Client: The target is an OmpR/PhoB-type domain-containing protein from Serratia: MGKRTLHGYRIGCDIYVDIRHKCLVYKVSDKDKEASGIKVVHLRKTMMQLLIYILDNAQQHIIQDEDIMLNVWDAQGLCSSRQRLWQVINTLTQKLCAFGIPAHFIVRVRAQGYIVDKEIITLIYGEKM

The starting nanobody is: QVQLQESGGGLVQAGGSLKLSCTASGLTSDTLAMGWFRQIARKKREFVASIIIRVGLTNYLDSVKGRFIISRDDAKNTLYLQMNSLKPEDTAVYYCAAYVVSYSRGRFRQNEYWGQGTQVTVSS

Structure prediction before any mutation:
Amino acid sequence: MGKRTLHGYRIGCDIYVDIRHKCLVYKVSDKDKEASGIKVVHLRKTMMQLLIYILDNAQQHIIQDEDIMLNVWDAQGLCSSRQRLWQVINTLTQKLCAFGIPAHFIVRVRAQGYIVDKEIITLIYGEKM
Amino acid sequence: QVQLQESGGGLVQAGGSLKLSCTASGLTSDTLAMGWFRQIARKKREFVASIIIRVGLTNYLDSVKGRFIISRDDAKNTLYLQMNSLKPEDTAVYYCAAYVVSYSRGRFRQNEYWGQGTQVTVSS
Repeated sequence: MGKRTLHGYRIGCDIYVDIRHKCLVYKVSDKDKEASGIKVVHLRKTMMQLLIYILDNAQQHIIQDEDIMLNVWDAQGLCSSRQRLWQVINTLTQKLCAFGIPAHFIVRVRAQGYIVDKEIITLIYGEKM
Repeated sequence: QVQLQESGGGLVQAGGSLKLSCTASGLTSDTLAMGWFRQIARKKREFVASIIIRVGLTNYLDSVKGRFIISRDDAKNTLYLQMNSLKPEDTAVYYCAAYVVSYSRGRFRQNEYWGQGTQVTVSS
């Protein structure tokens, strides 16, 4: 097996997060009975960077607030706060729930940070060229 | 510009097999995924199978899982659908689709491209 490049993550069975294109791909459940297919969803830049950071660091026991703010906001020259982080996490959680991911996928640990359900995350590598 | 052309459809007995091909031109590194859809008369087009091009991740409609296999040949720019254990319910026009996305200068764009379709008829 040759060297492989990390291209993205799978969350659960149905959601692929593509790092290069900064989007999520998922199979549409036929809840509406009128359409089925795949959906491509683009998240705002900071929210996408937050999602990727959390997925990449899911093996930590608690992903600390300070580390998230440093790597997702401060390193990009953006103003950060725990309130801003909390707001973006809540919006992200709502979007993921709409795709079938449990609300407890990302869980707040008061005064510290977040725990992620690493058991449903899979790293996805491409085929060698 | 992406162009897709399906082939391989036809008439087959229940329990038989067919292999569909979709020849693509104009694919770029911005091609995120390709897939197969089908349209049964008087119904909406339904998802059958998809593949994420760069990583080979596949997904299937539950009713075809285990019977249909999506694959591709990069050298020939061809997407395949191997259909085994065919049932009369699989009778439909089958369409190839490509999903092209780009993210540049903070702007996200996506386009869907479709072939003309190929008829698959499964007799009892």

Consultant: All the structures and effects we discuss are a structural model's predictions, plausible but not verified by measurement.

Client: Numbering sequentially along each chain, does the first trial, R54G with V55Y in the binder's CDR2, strengthen binding?

Consultant: No, predicted binding gets far weaker. Binder Val55 rests against target His7, Tyr16 and Ile124, while Arg54 lies near the like-charged target Arg20. Glycine removes that charge, but tyrosine may be too large for valine's place. The variant has no reliable placement, and neither replacement can be blamed alone. The starting design remains the template, the best so far on which each trial builds.

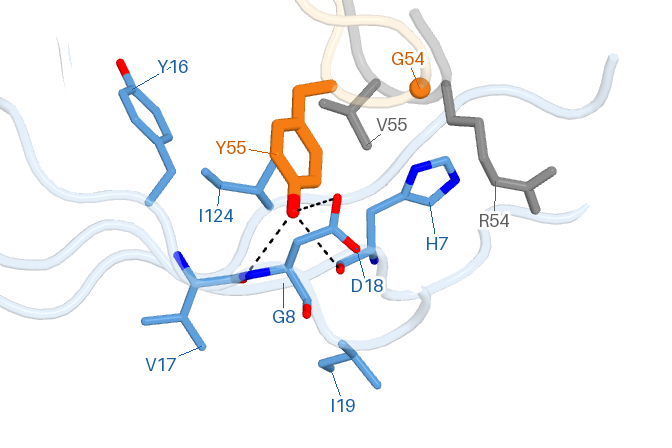
R54G and V55Y near target His7, Tyr16 and Ile124, with old side chains gray, new ones orange and target residues blue. The close-ups each come from a single predicted structure, whose polar contacts are dashed; the description keeps to bonds found in a majority of the models.

Client: If the L32I variant were made, would it lose grip on the target?

Consultant: No, its grip is expected to tighten. In CDR1, Leu32 touches target Asp18, Val25 and Val40, whereas isoleucine touches His21 and Val25. Binder Arg54 gains a hydrogen bond to target His7 and Leu57 reaches target Ile124, though Tyr103 leaves target Lys22. Branching nearer the backbone may seat the loops better. L32I enters the template.

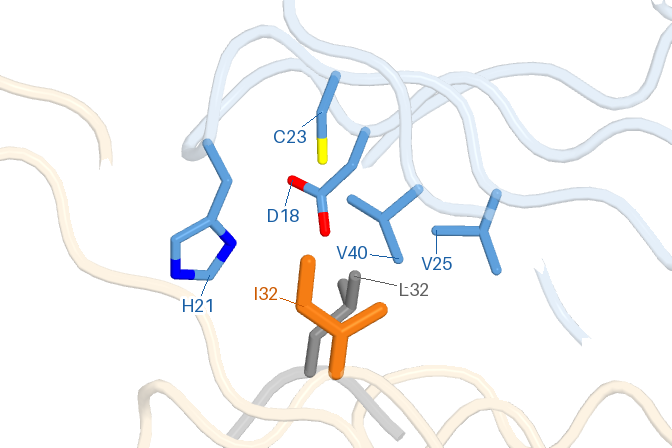
L32I with target Asp18, His21, Val25 and Val40.

Client: Is binding impaired by S50Y in CDR2?

Consultant: Yes, it is predicted to be impaired. Serine sits against target Ile38, and tyrosine keeps that contact while adding target Lys27. Other contacts rearrange: binder Asn59 gains a hydrogen bond to target Asp14, but Ile32 loses target Val25, and Phe108 trades target Cys23 for His21 and Lys22. The large ring probably disturbs the wider fit, so Ser50 stays.

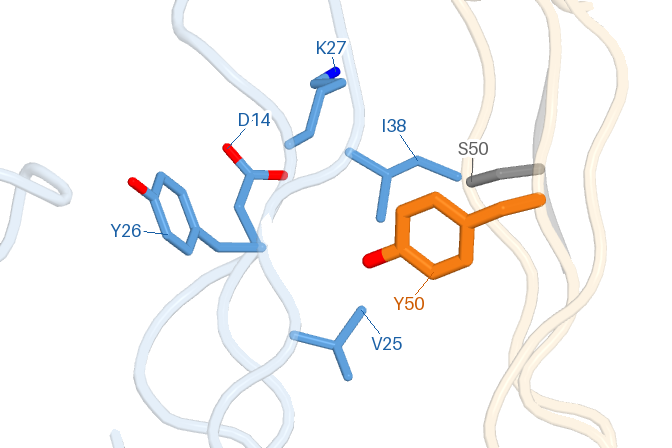
S50Y with target Asp14, Lys27 and Ile38.

Client: So if I introduce L57E, does binding go down?

Consultant: Yes, in the prediction it drops sharply. This CDR2 leucine covers target Tyr16 and Ile124. Glutamate gives up both for a salt bridge with target Arg10, which apparently cannot repay the lost hydrophobic packing. The template keeps Leu57.

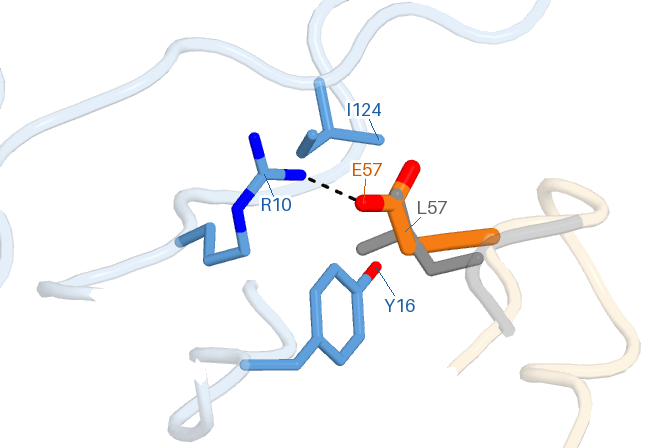
L57E with target Arg10, Tyr16 and Ile124.

Client: Would S50W with Y99L leave the nanobody binding any differently from the template?

Consultant: Yes, far more weakly, as modelled. Trp50 still meets target Ile38, while position 99 in CDR3 switches from target Ile38 to Val40. Binder Ile32 and Ile52 both lose target Val25, and framework Phe47 loses target Ile38. Bulk at 50 may again be disruptive, although this trial cannot separate the two replacements. Neither is kept.

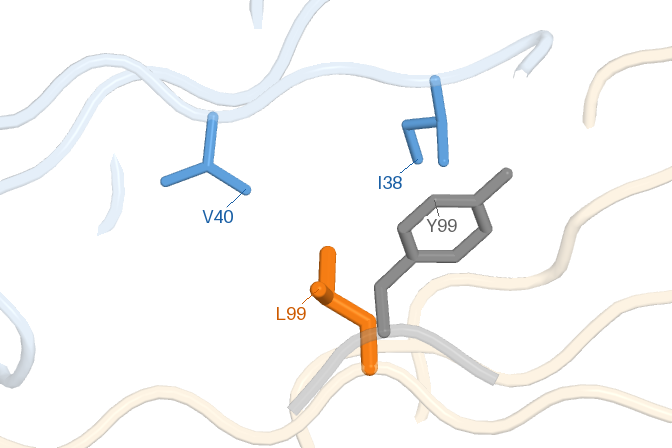
Y99L with target Ile38 and Val40.

Client: Is this binder improved by R54H with G56F, both in CDR2?

Consultant: It appears not; predicted binding hardly changes. His54 still touches target His7, losing both arginine's hydrogen bond there and its repulsion with target Arg20, which might offset each other. Binder position 56 makes no lasting contact as either glycine or phenylalanine. The template is unchanged.

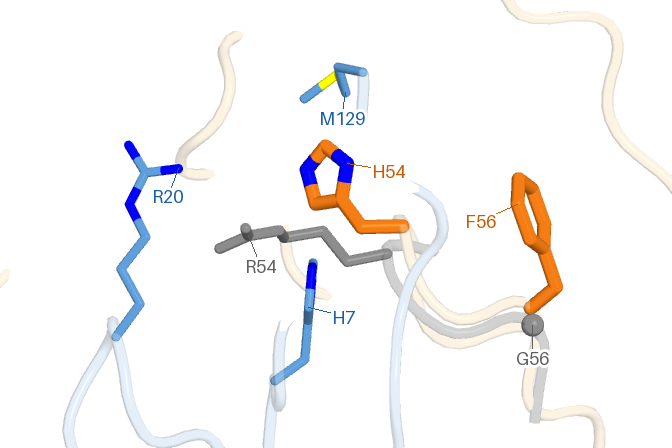
R54H and G56F with target His7, Arg20 and Met129.

Client: Does R54D with Y99R strengthen binding to the target?

Consultant: Yes, it strengthens predicted binding. Asp54 turns the repulsion with target Arg20 into a salt bridge, although it loses the hydrogen bond to target His7 and lies near the negative target Asp18. Arg99 keeps tyrosine's contact with target Ile38, hydrogen-bonds to that residue's backbone and reaches target Val40. Arginine can do this because it has a long aliphatic stem and a polar tip. Either replacement could account for the gain, and both join the template.

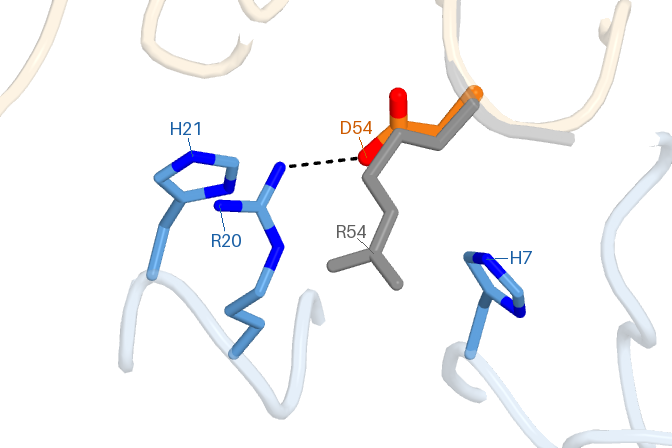
R54D with target His7, Arg20 and His21.

Client: If a variant with V55W and V101S were made, would it lose grip?

Consultant: Yes, its computed grip would loosen greatly. In the template, Val55 fits against target His7, Tyr16 and Ile124, and Val101 in CDR3 touches target His21. No dependable complex emerges for the variant, so crowding at 55 and lost nonpolar contact at 101 are only possibilities. Both valines stay.

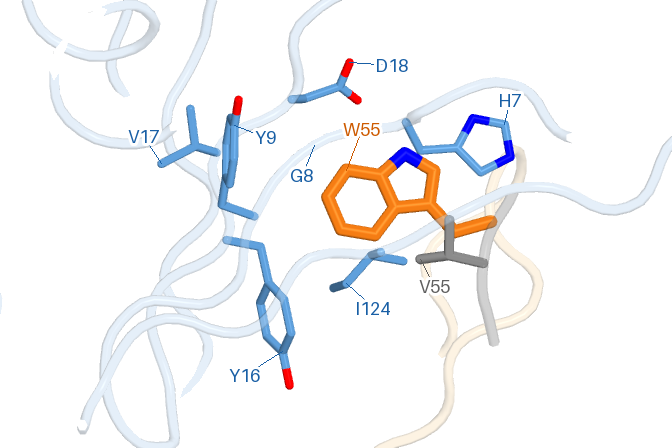
V55W with target His7, Tyr16 and Ile124.

Client: Is binding impaired by S29G in CDR1 with Y103L in CDR3?

Consultant: Not at all; the prediction is that it's enhanced. Gly29 loses serine's backbone hydrogen bonds with target Arg20 and His21. Tyr103 leans on target His42, whereas leucine only grazes that residue and target Lys22. Those changes do not explain a gain. However, binder Asp30 now touches and hydrogen-bonds to target His21, so glycine's flexibility may help its neighbor settle, though its effect is not isolated. Both replacements carry forward.

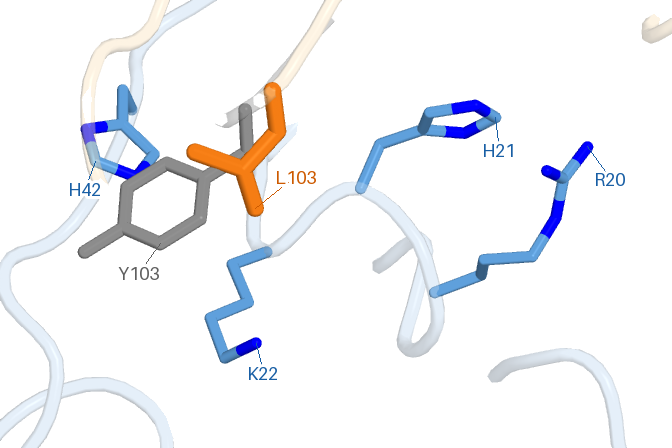
Y103L with target Lys22 and His42.

Client: So if I introduce N59G and F108H, does binding go down?

Consultant: Yes, it is expected to drop steeply. Asn59 in CDR2 hydrogen-bonds to target Asp14 and the backbone of Cys13, and glycine does neither. Phe108 in CDR3 spans target Cys23, Val40 and His42, while the smaller, more polar histidine retains only His42. Binder Glu112 also loses its hydrogen bond to the backbone of target Ile38. Any of these losses could matter, and the template stands.

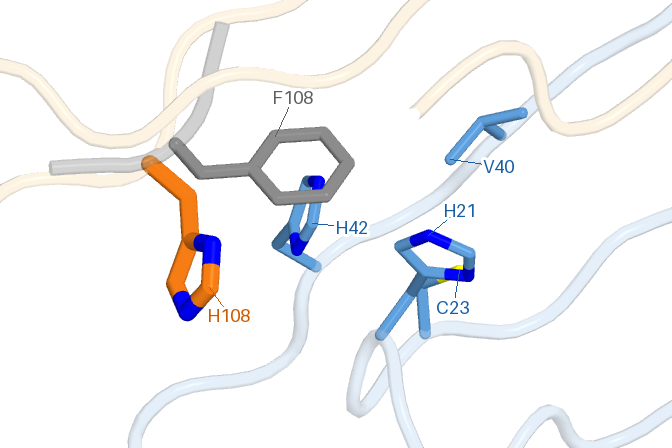
F108H with target Cys23, Val40 and His42.

Client: Would D30P in CDR1 leave it binding any differently from the template?

Consultant: Yes, much more weakly by prediction. Binder Asp30 forms a salt bridge with target Arg20 and a hydrogen bond with target His21. Proline's side chain can supply neither, and its ring restricts the backbone. That is a plausible cause, but the variant cannot be placed with confidence. Asp30 is retained.

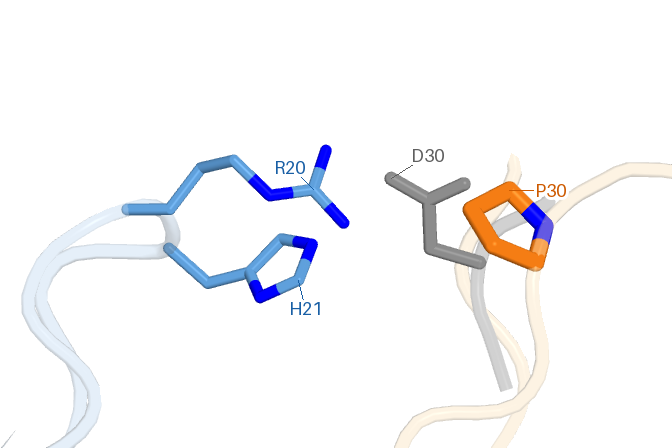
D30P laid onto the earlier design's pose, with target Arg20 and His21.

Client: Is this binder improved by I32V?

Consultant: It appears not; modelled binding is about the same. Ile32 now touches target Asp18, His21 and Val25, and the shorter valine keeps only His21. Both branch next to the backbone, unlike the original leucine, so shape may matter more here than reach. Ile32 stays.

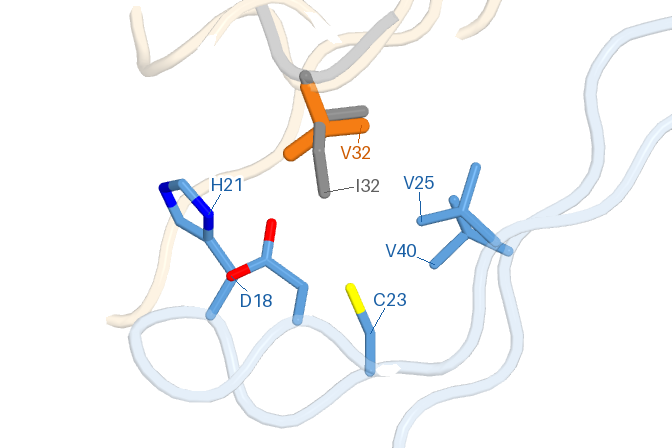
I32V with target Asp18, His21 and Val25.

Client: Does N59R strengthen binding?

Consultant: No, computed binding gets far weaker. Asparagine's hydrogen bonds to target Cys13 and Asp14 disappear, and the binder docks differently. Arg59 instead bonds to the backbone of target Arg20 and lies against the like-charged target Lys22. Arginine might seem a natural partner for target Asp14, but that spot appears to suit a short amide. The template keeps Asn59.

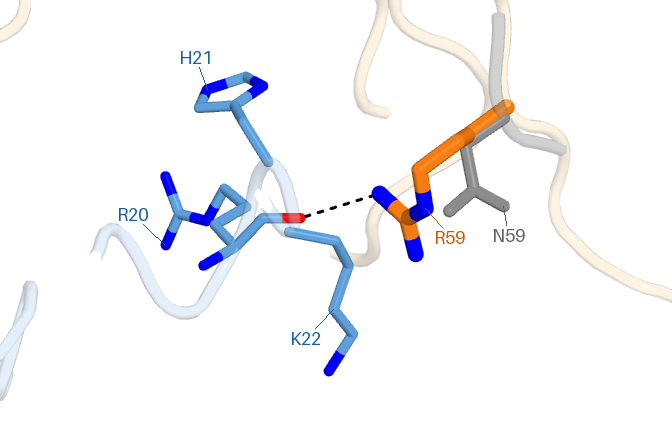
N59R with target Arg20, His21 and Lys22, the old binder laid onto the new pose.

Client: If a variant with I52R and F108K were made, would it lose grip?

Consultant: Yes, its predicted grip would loosen severely. Ile52 in CDR2 lies on target Tyr16 and Val25, and Phe108 covers target Cys23, Val40 and His42. Burying charges on these largely nonpolar patches is probably costly, though the variant yields no trustworthy arrangement to inspect. Neither replacement is adopted.

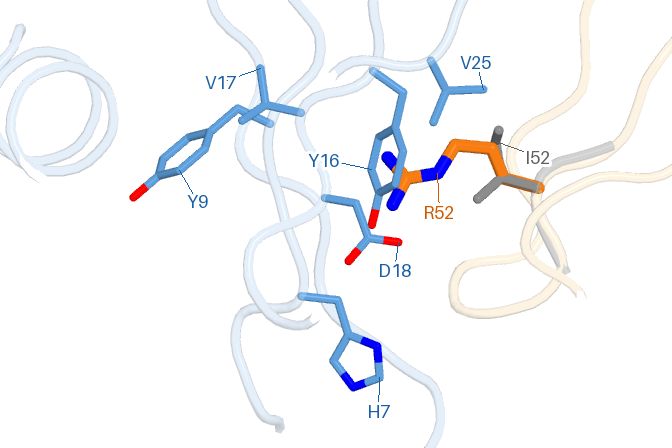
I52R laid onto the earlier design's pose, with target Tyr16 and Val25.

Client: Is binding impaired by I32E with D54W?

Consultant: Yes, heavily impaired in the model. Glu32 still touches target Asp18 and Val25, but leaves His21 and brings a negative charge beside that aspartate. Trp54 gives up the salt bridge with target Arg20 and spreads over target His7, Tyr16, Ile124 and nearby residues. The binder shifts, and its framework Phe37 and Phe47 lose contacts. Tryptophan's broad footprint apparently cannot make up for all this, so the template is unchanged.

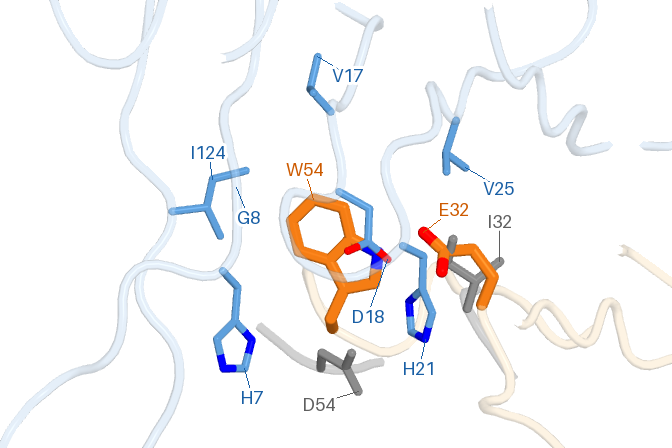
I32E and D54W with target His7, Asp18, Val25 and Ile124.

Client: So if I introduce V55N, does binding go down?

Consultant: Yes, predicted binding drops a long way, and no convincing docked structure remains. Asparagine is close to valine in size but polar, which suggests that the patch formed by target His7, Tyr16 and Ile124 needs a hydrophobic partner. Val55 stays.

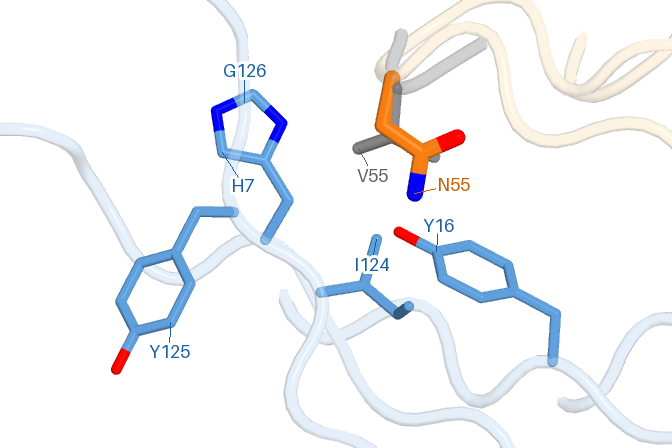
V55N laid onto the earlier design's pose, with target His7, Tyr16 and Ile124.

Client: Which design is best overall?

Consultant: The template carrying S29G, L32I, R54D, Y99R and Y103L. It is predicted to bind far better than the start, with moderate confidence in its interface. Its sequence is: QVQLQESGGGLVQAGGSLKLSCTASGLTGDTIAMGWFRQIARKKREFVASIIIDVGLTNYLDSVKGRFIISRDDAKNTLYLQMNSLKPEDTAVYYCAARVVSLSRGRFRQNEYWGQGTQVTVSS

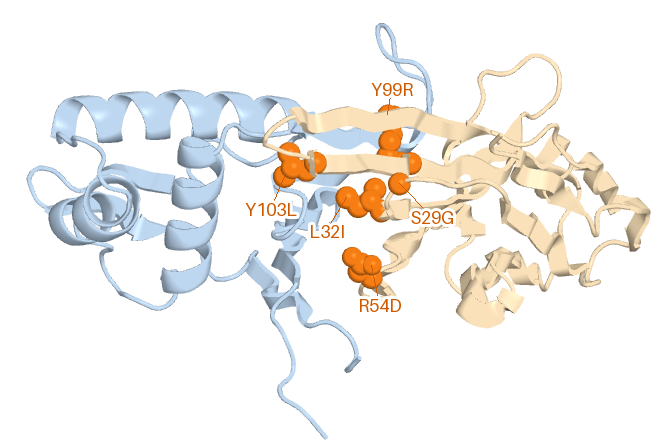
The final complex, with the target pale blue, the binder pale orange and side chains that differ from the start as orange spheres.

Client: What does this target want from a binder?

Consultant: The predictions favor closely fitted hydrophobic side chains over the target's strands. In the binder, that means isoleucine or valine at 32 by target His21, Ile52, Val55 and Leu57 around target Tyr16, and probably Phe108 over target Cys23, Val40 and His42. Framework Phe37, Phe47 and Trp114 extend the packing.

They also favor specific polar partners: binder Asp30 and Asp54 for target Arg20, Asn59 for target Cys13 and Asp14, and Arg99 for the backbone of target Ile38. The evidence for binder Asp54 and Arg99 applies to them as a pair, as it does for Gly29 and Leu103.

They argue against bulk at binder position 50, large or polar residues at 55, proline at 30, arginine at 59, and charges at the hydrophobic positions, even where a new salt bridge is on offer.